User: A tyrosine on one of the target's helices marks this site, with a set of strands and a histidine-bearing loop nearby. The target is a Uma2 family endonuclease from Microcystis aeruginosa, possibly just one domain of it, and the binder is an 80-residue minibinder.

Target sequence: MSPMGTRHASIVDRLIQLLYQKLGQKIILRVQNPLRLNNNSQPEPDLSLLIPRSDFYVAAHPCPQDIYLIIEVSDSTFDYDRYTEISLYAEANIEEVWIVNREEECLEVYRHPLHDSYQAIQKYYRGESIFIESFPEIELTLMAIIREGLCGDAGSPP

Starting binder: DRELRQAEFVYEQNRGPLLVAIRKVIDGYEAWRASLGGSGEEFRRATRNLAKHIRAYFHNVRMYLLAERNLQIARVRAAQ

How should I read your answers?

Model: Every structure and binding outcome here is computed, not measured. Each variant is built on the current lead, the best design so far, and compared with it.

User: Does the variant with binder changes Arg55 to Val and Ala56 to Gly lose affinity for the target?

Model: No, predicted affinity is preserved. Both sit on the binder's second helix, near the target's loop residue His115. Position 55 only grazes that histidine, before and after, while Gly56 loses the packing that alanine had against it. That small contact seems dispensable, but the starting design remains the lead.

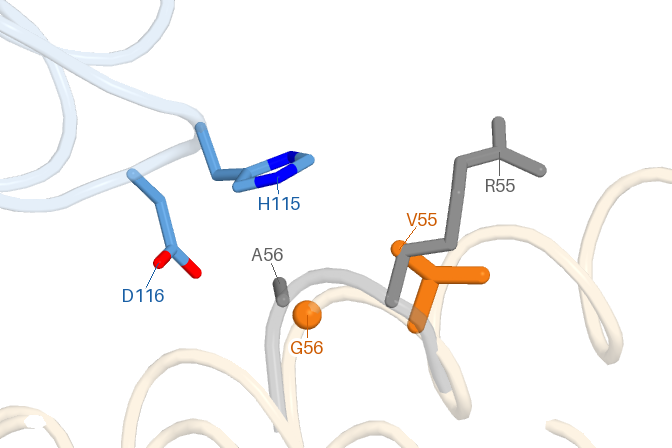
Arg55 to Val and Ala56 to Gly near target His115 and Asp116, with old side chains gray, new ones orange and target residues blue. Only one of the repeated predictions is pictured each time, with dashes for its possible hydrogen bonds; the description keeps to bonds found in a majority of the models.

User: Suppose Gln13 to Pro were introduced into the binder. What would happen to its binding?

Model: It would probably weaken. Gln13, on the first helix, hydrogen bonds to the target's strand residue Tyr110, and with proline the binder cannot be placed reliably. Proline lacks the backbone NH that a helix relies on, so it may distort this part of the binding face.

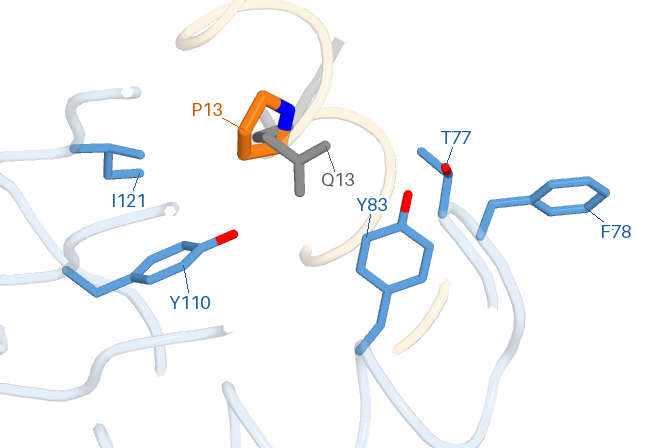
Gln13 to Pro, with target Phe78, Tyr83, Tyr110 and Ile121.

User: Weaker or stronger: the binder with Met63 to Glu?

Model: Weaker, by prediction. Met63 on the second helix rests against the target's Gln119, whereas the glutamate variant has no dependable pose. A charged group is probably costly to shield from water where a flexible, nonpolar side chain fits.

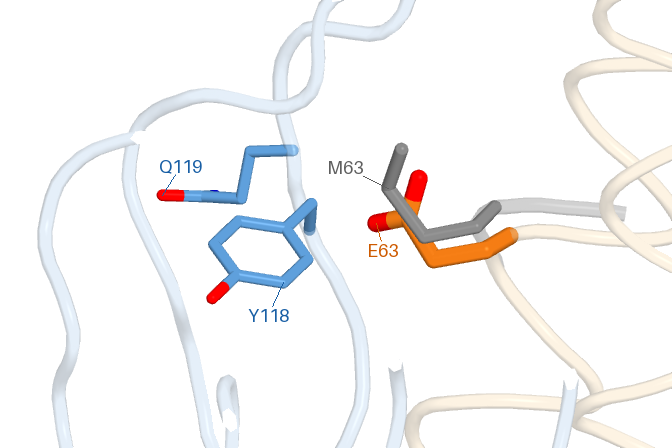
Met63 to Glu beside target Tyr118 and Gln119.

User: Can you tell me whether Phe9 to Ile damages the interface?

Model: Yes, binding likely suffers. Phe9 on the first helix lies across the target's strand residues Glu108, Ile121, Gln122 and Lys123. With isoleucine, the binding arrangement becomes uncertain. It is also hydrophobic, but its shorter, branched shape presumably cannot cover the surface as a flat ring does.

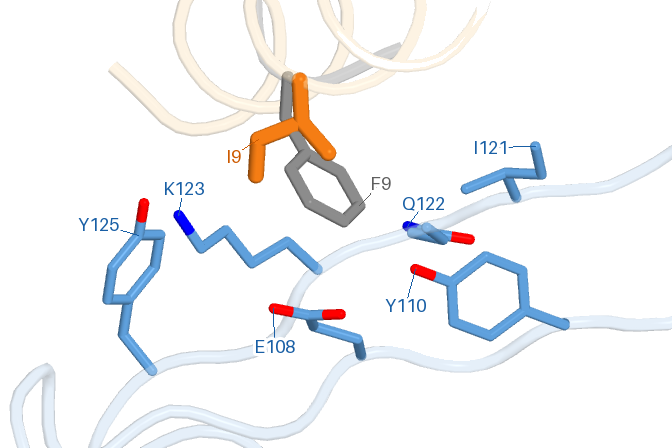
Phe9 to Ile, laid onto the earlier design's pose, with target Glu108, Ile121, Gln122 and Lys123.

User: Would Arg2 to Leu disrupt binding to the target?

Model: Yes, the model expects weaker binding. Arg2, at the start of the first helix, packs against the target's loop residue Glu128 and forms a salt bridge with it. Leucine yields no trustworthy pose, plausibly because it has no positive charge to hold that end in place.

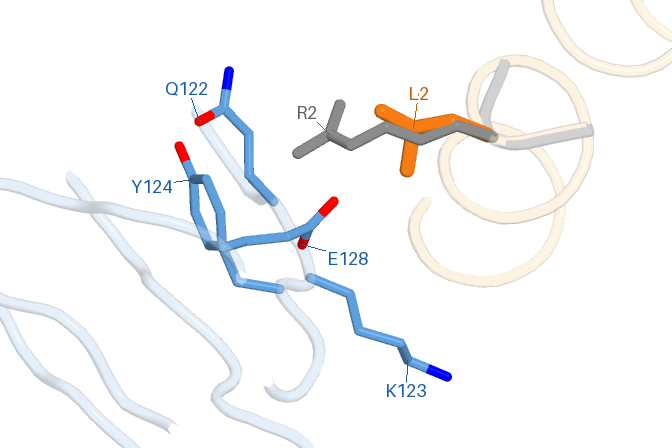
Arg2 to Leu near target Lys123, Tyr124 and Glu128.

User: Does the binder lose affinity with Gly16 to Ala and Tyr57 to His?

Model: No, it is predicted to gain affinity, and this variant becomes the current lead. Gly16 on the first helix only brushes the target's helical Tyr83, and Ala16 makes no lasting contact. Neither does position 57 on the second helix, before or after. The binder's His59 even loses its hydrogen bond to target Ser117, so the contacts do not explain the gain. Alanine may steady the helix, but neither change can be credited alone.

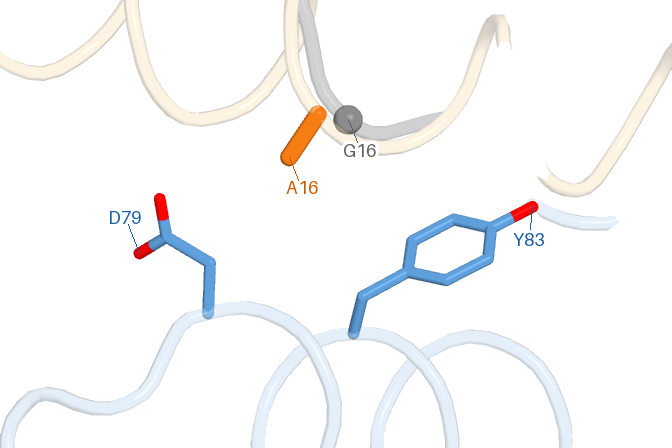
Gly16 to Ala beside target Asp79 and Tyr83.

User: Suppose the binder took Arg2 to His and Ala16 to Ile. What would happen?

Model: Binding would probably weaken sharply. Histidine is shorter than arginine and mostly neutral, a poor replacement in the salt bridge to target Glu128. Isoleucine adds branched bulk where alanine has no steady contact. The complex cannot be modelled with confidence, and either change, or both, could be responsible.

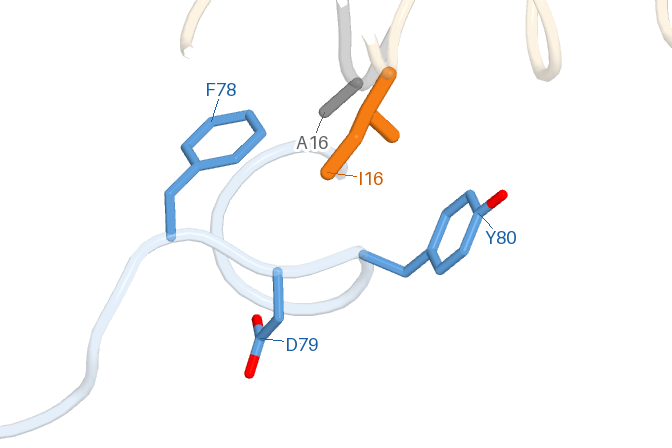
Ala16 to Ile near target Phe78, Asp79 and Tyr80.

User: Weaker or stronger: the binder with Glu12 to Tyr and Ala16 to Glu?

Model: Much weaker, according to the prediction. Neither first-helix position holds a steady contact in the current lead, and the variant has no reliable placement, so contacts offer little explanation. Glu16 might be repelled by the target's nearby Asp79, or Tyr12 might crowd the interface, but their effects cannot be separated.

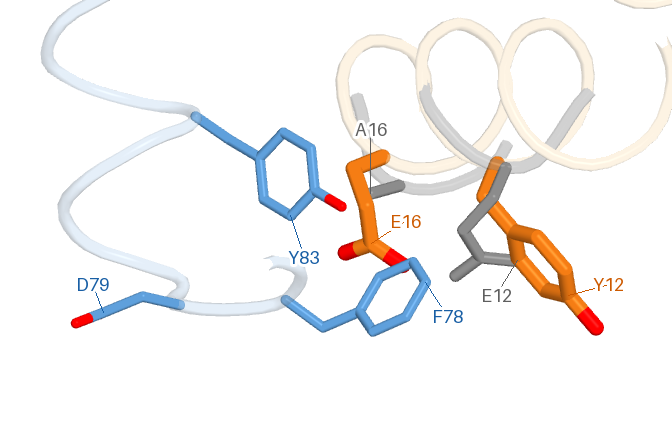
Glu12 to Tyr and Ala16 to Glu, with target Phe78, Asp79 and Tyr83.

User: Could you say whether Arg2 to Ser harms the interface?

Model: Yes, binding likely suffers badly, and the pose again becomes uncertain. Serine is polar, but has neither the reach nor the charge to pair with target Glu128. Together with the leucine result, this suggests that position 2 needs a long, positive side chain.

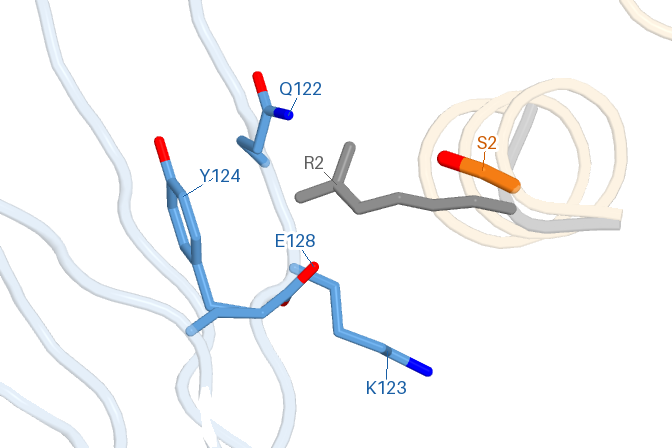
Arg2 to Ser near target Lys123, Tyr124 and Glu128.

User: Would Pro17 to Arg disrupt binding?

Model: Yes, modelled binding weakens. Pro17 on the first helix packs against target Tyr83. Arginine instead hydrogen bonds to that residue's backbone and touches target Ser117, while the binder's His59 regains its bond to Ser117. However, binder Val10 loses contact with target Ile121, and binder Ala56 with target His115. The new polar contacts apparently do not make up for the lost packing.

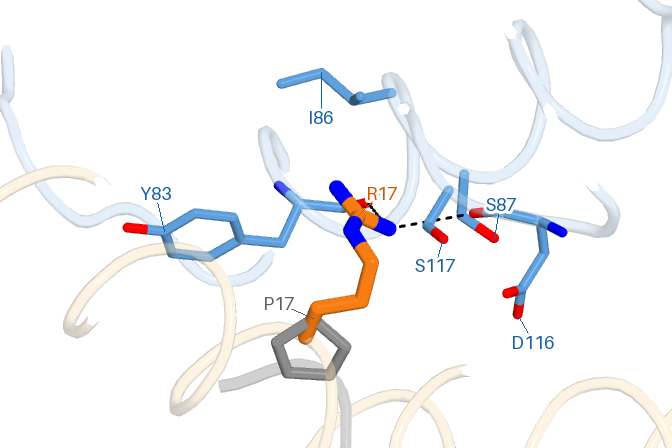
Pro17 to Arg among target Tyr83, Ile86, Ser87 and Ser117.

User: Does the Pro17 to Phe variant lose affinity for the target?

Model: No, it shows a large predicted gain and becomes the current lead. Phenylalanine keeps the contact with target Tyr83 and also reaches Ile86, Tyr110, Ser117 and Ile121, spanning helix, strands and loop. Binder Leu19 also meets target Tyr80. The ring appears to fill a largely hydrophobic pocket. Removing proline may help the helix too, though arginine shows that this alone is not enough.

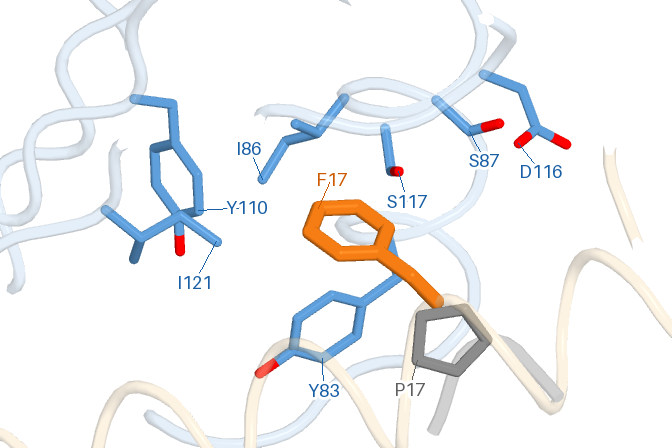
Pro17 to Phe among target Tyr83, Ile86, Tyr110, Ser117 and Ile121.

User: Suppose Glu68 to Arg were introduced. How would binding respond?

Model: Probably with little change at all. This second-helix position has no steady target contact with either side chain, which likely explains why reversing its charge matters so little. The current lead keeps Glu68.

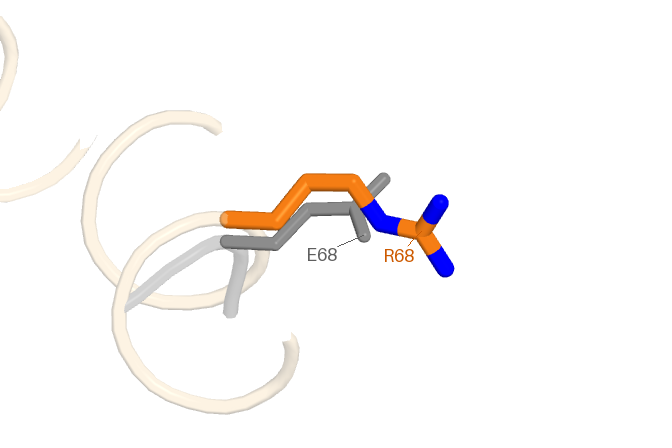
Glu68 to Arg, with no target residue close enough to be drawn.

User: Weaker or stronger: the binder with His53 to Tyr?

Model: Neither, in the prediction. On the second helix, both rings only skim the target's helical Glu91. Binder Lys52 gains a salt bridge to that glutamate, and Val20 replaces Leu19 against target Tyr80. These shifts bring no clear net benefit, so His53 stays.

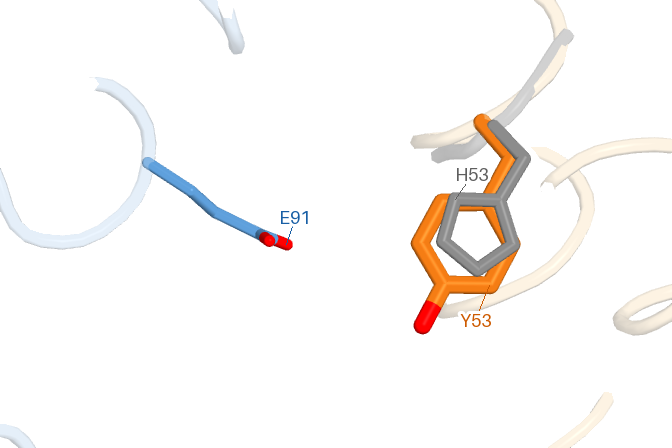
His53 to Tyr beside target Glu91.

User: Can you tell me whether Val10 to Leu with Arg55 to Lys damages the interface?

Model: Yes, binding likely suffers. Leu10 on the first helix packs against target Ile121 just as valine does, and Lys55 gains contact with target His115 where arginine has nothing steady. The contacts do not account for the decline. Leucine may fit less neatly, but the changes are not tested separately.

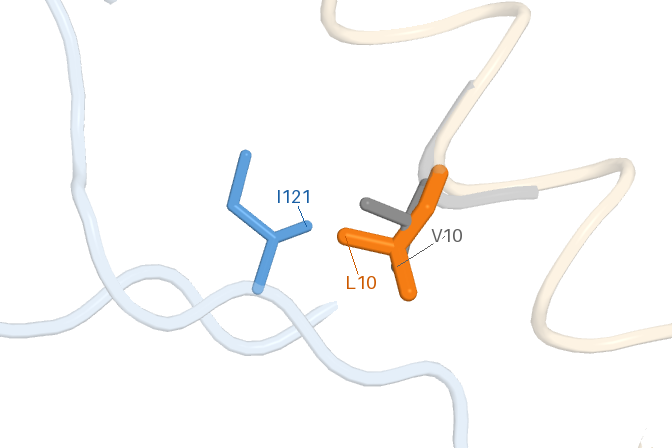
Val10 to Leu against target Ile121.

User: Would Gln13 to Ala disrupt binding to the target?

Model: No, it is predicted to enhance binding, and the variant becomes the current lead. By now Gln13 hydrogen bonds to target Tyr83 and Tyr110 and packs against Tyr83 and Ile121. Alanine gives up the hydrogen bonds but keeps the packing. Binder Phe17 gains contact with target Ser87, and binder Val20 with target Tyr80, although Arg2 loses a hydrogen bond to the backbone of target Lys123.

A small, helix-friendly residue may let the binder settle more snugly. That suggests proline's earlier setback has more to do with the backbone than with a missing hydrogen bond.

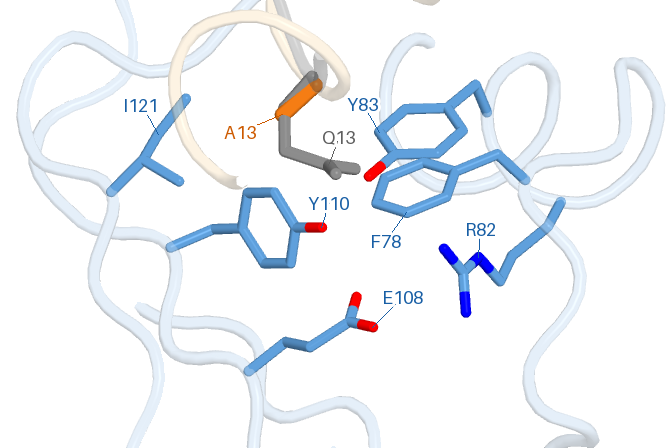
Gln13 to Ala near target Tyr83, Tyr110 and Ile121.

User: Does the Phe17 to Tyr variant lose affinity?

Model: Yes, the predicted loss is large. Tyrosine still packs against target Tyr83, Ile86 and Ser117 and adds a hydrogen bond to the backbone of Tyr118, but it loses Ser87, Tyr110 and Ile121. Binder Gln6 shifts its packing from target Lys123 to Gln122, hydrogen bonding to Gln122 and the Ile121 backbone, while binder Lys24 loses its bond to target Ser87. Accommodating the hydroxyl seems to pull the ring out of its best fit. As with arginine here, a new hydrogen bond appears to be poor compensation.

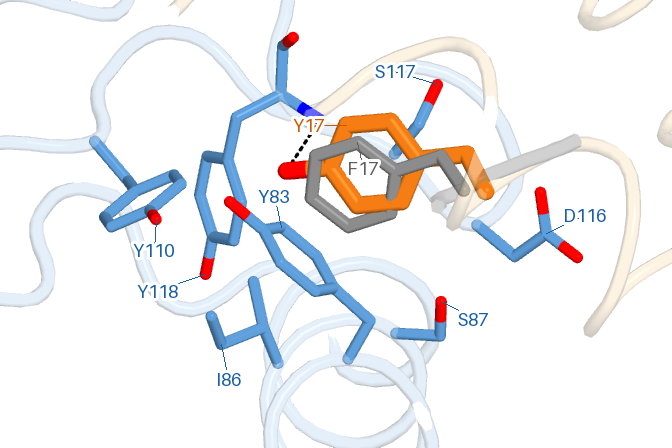
Phe17 to Tyr among target Tyr83, Ile86, Tyr110, Ser117 and Tyr118.

User: Suppose Phe9 to Gln were introduced. What would happen to binding?

Model: It would probably weaken greatly. Glutamine still touches target Glu108 and Lys123 and hydrogen bonds to Tyr110 and Lys123, but loses the ring's packing on Ile121 and Gln122. Binder Phe17 also loses Ile121. Since isoleucine fares poorly here too, the broad aromatic face seems to be what matters.

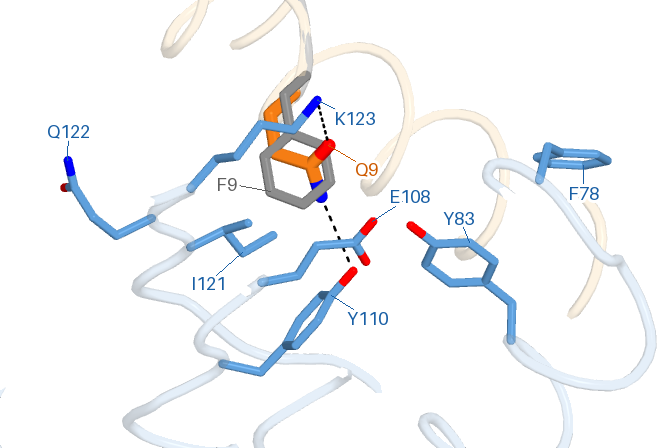
Phe9 to Gln, with target Glu108, Tyr110, Ile121, Gln122 and Lys123.

User: Which design comes out best overall?

Model: The one carrying Gln13 to Ala, Gly16 to Ala, Pro17 to Phe and Tyr57 to His. It is predicted to bind far better than the starting design, with a confidently modelled interface.

Final binder: DRELRQAEFVYEANRAFLLVAIRKVIDGYEAWRASLGGSGEEFRRATRNLAKHIRAHFHNVRMYLLAERNLQIARVRAAQ

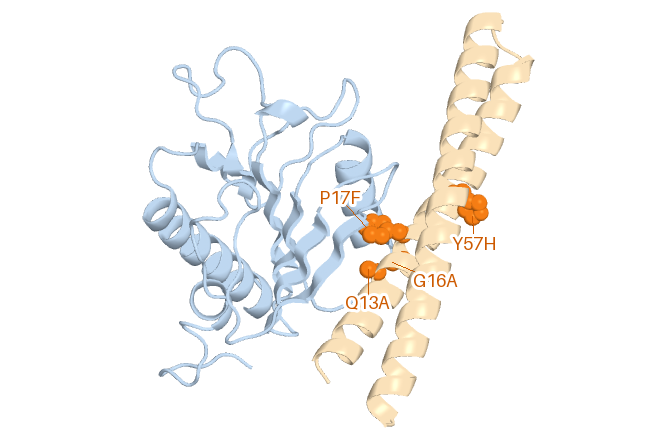
The whole final complex, with the target pale blue, the binder pale orange and side chains that differ from the start as orange spheres.

User: What does this target want from a binder?

Model: The predictions favor a first helix with phenylalanine at both 9 and 17. Phe9 covers the target's strands around Ile121 and Lys123, while Phe17 fits between Tyr83, Ile86, Tyr110 and Ile121. They also favor arginine at 2, paired with target Glu128, and alanine at 13. Ala16, which finally rests on target Tyr83, and Val10, against Ile121, are worth keeping, though neither is tested alone.

In the final model, binder Val20 and Arg23 pack against target Tyr80, and binder Lys24 forms salt bridges with Glu91 and Asp116. On the second helix, His59 and Asn60 engage the target's loop from Leu114 to Ser117. These contacts are not tested directly. Positions 53 and 68 appear tolerant.

The predictions argue against proline at 13, glutamate at 63, removing the charge at 2, isoleucine or glutamine at 9, and arginine or tyrosine at 17. Larger residues at 16 also deserve caution. At the center of this site, close nonpolar packing is expected to count for more than extra hydrogen bonds.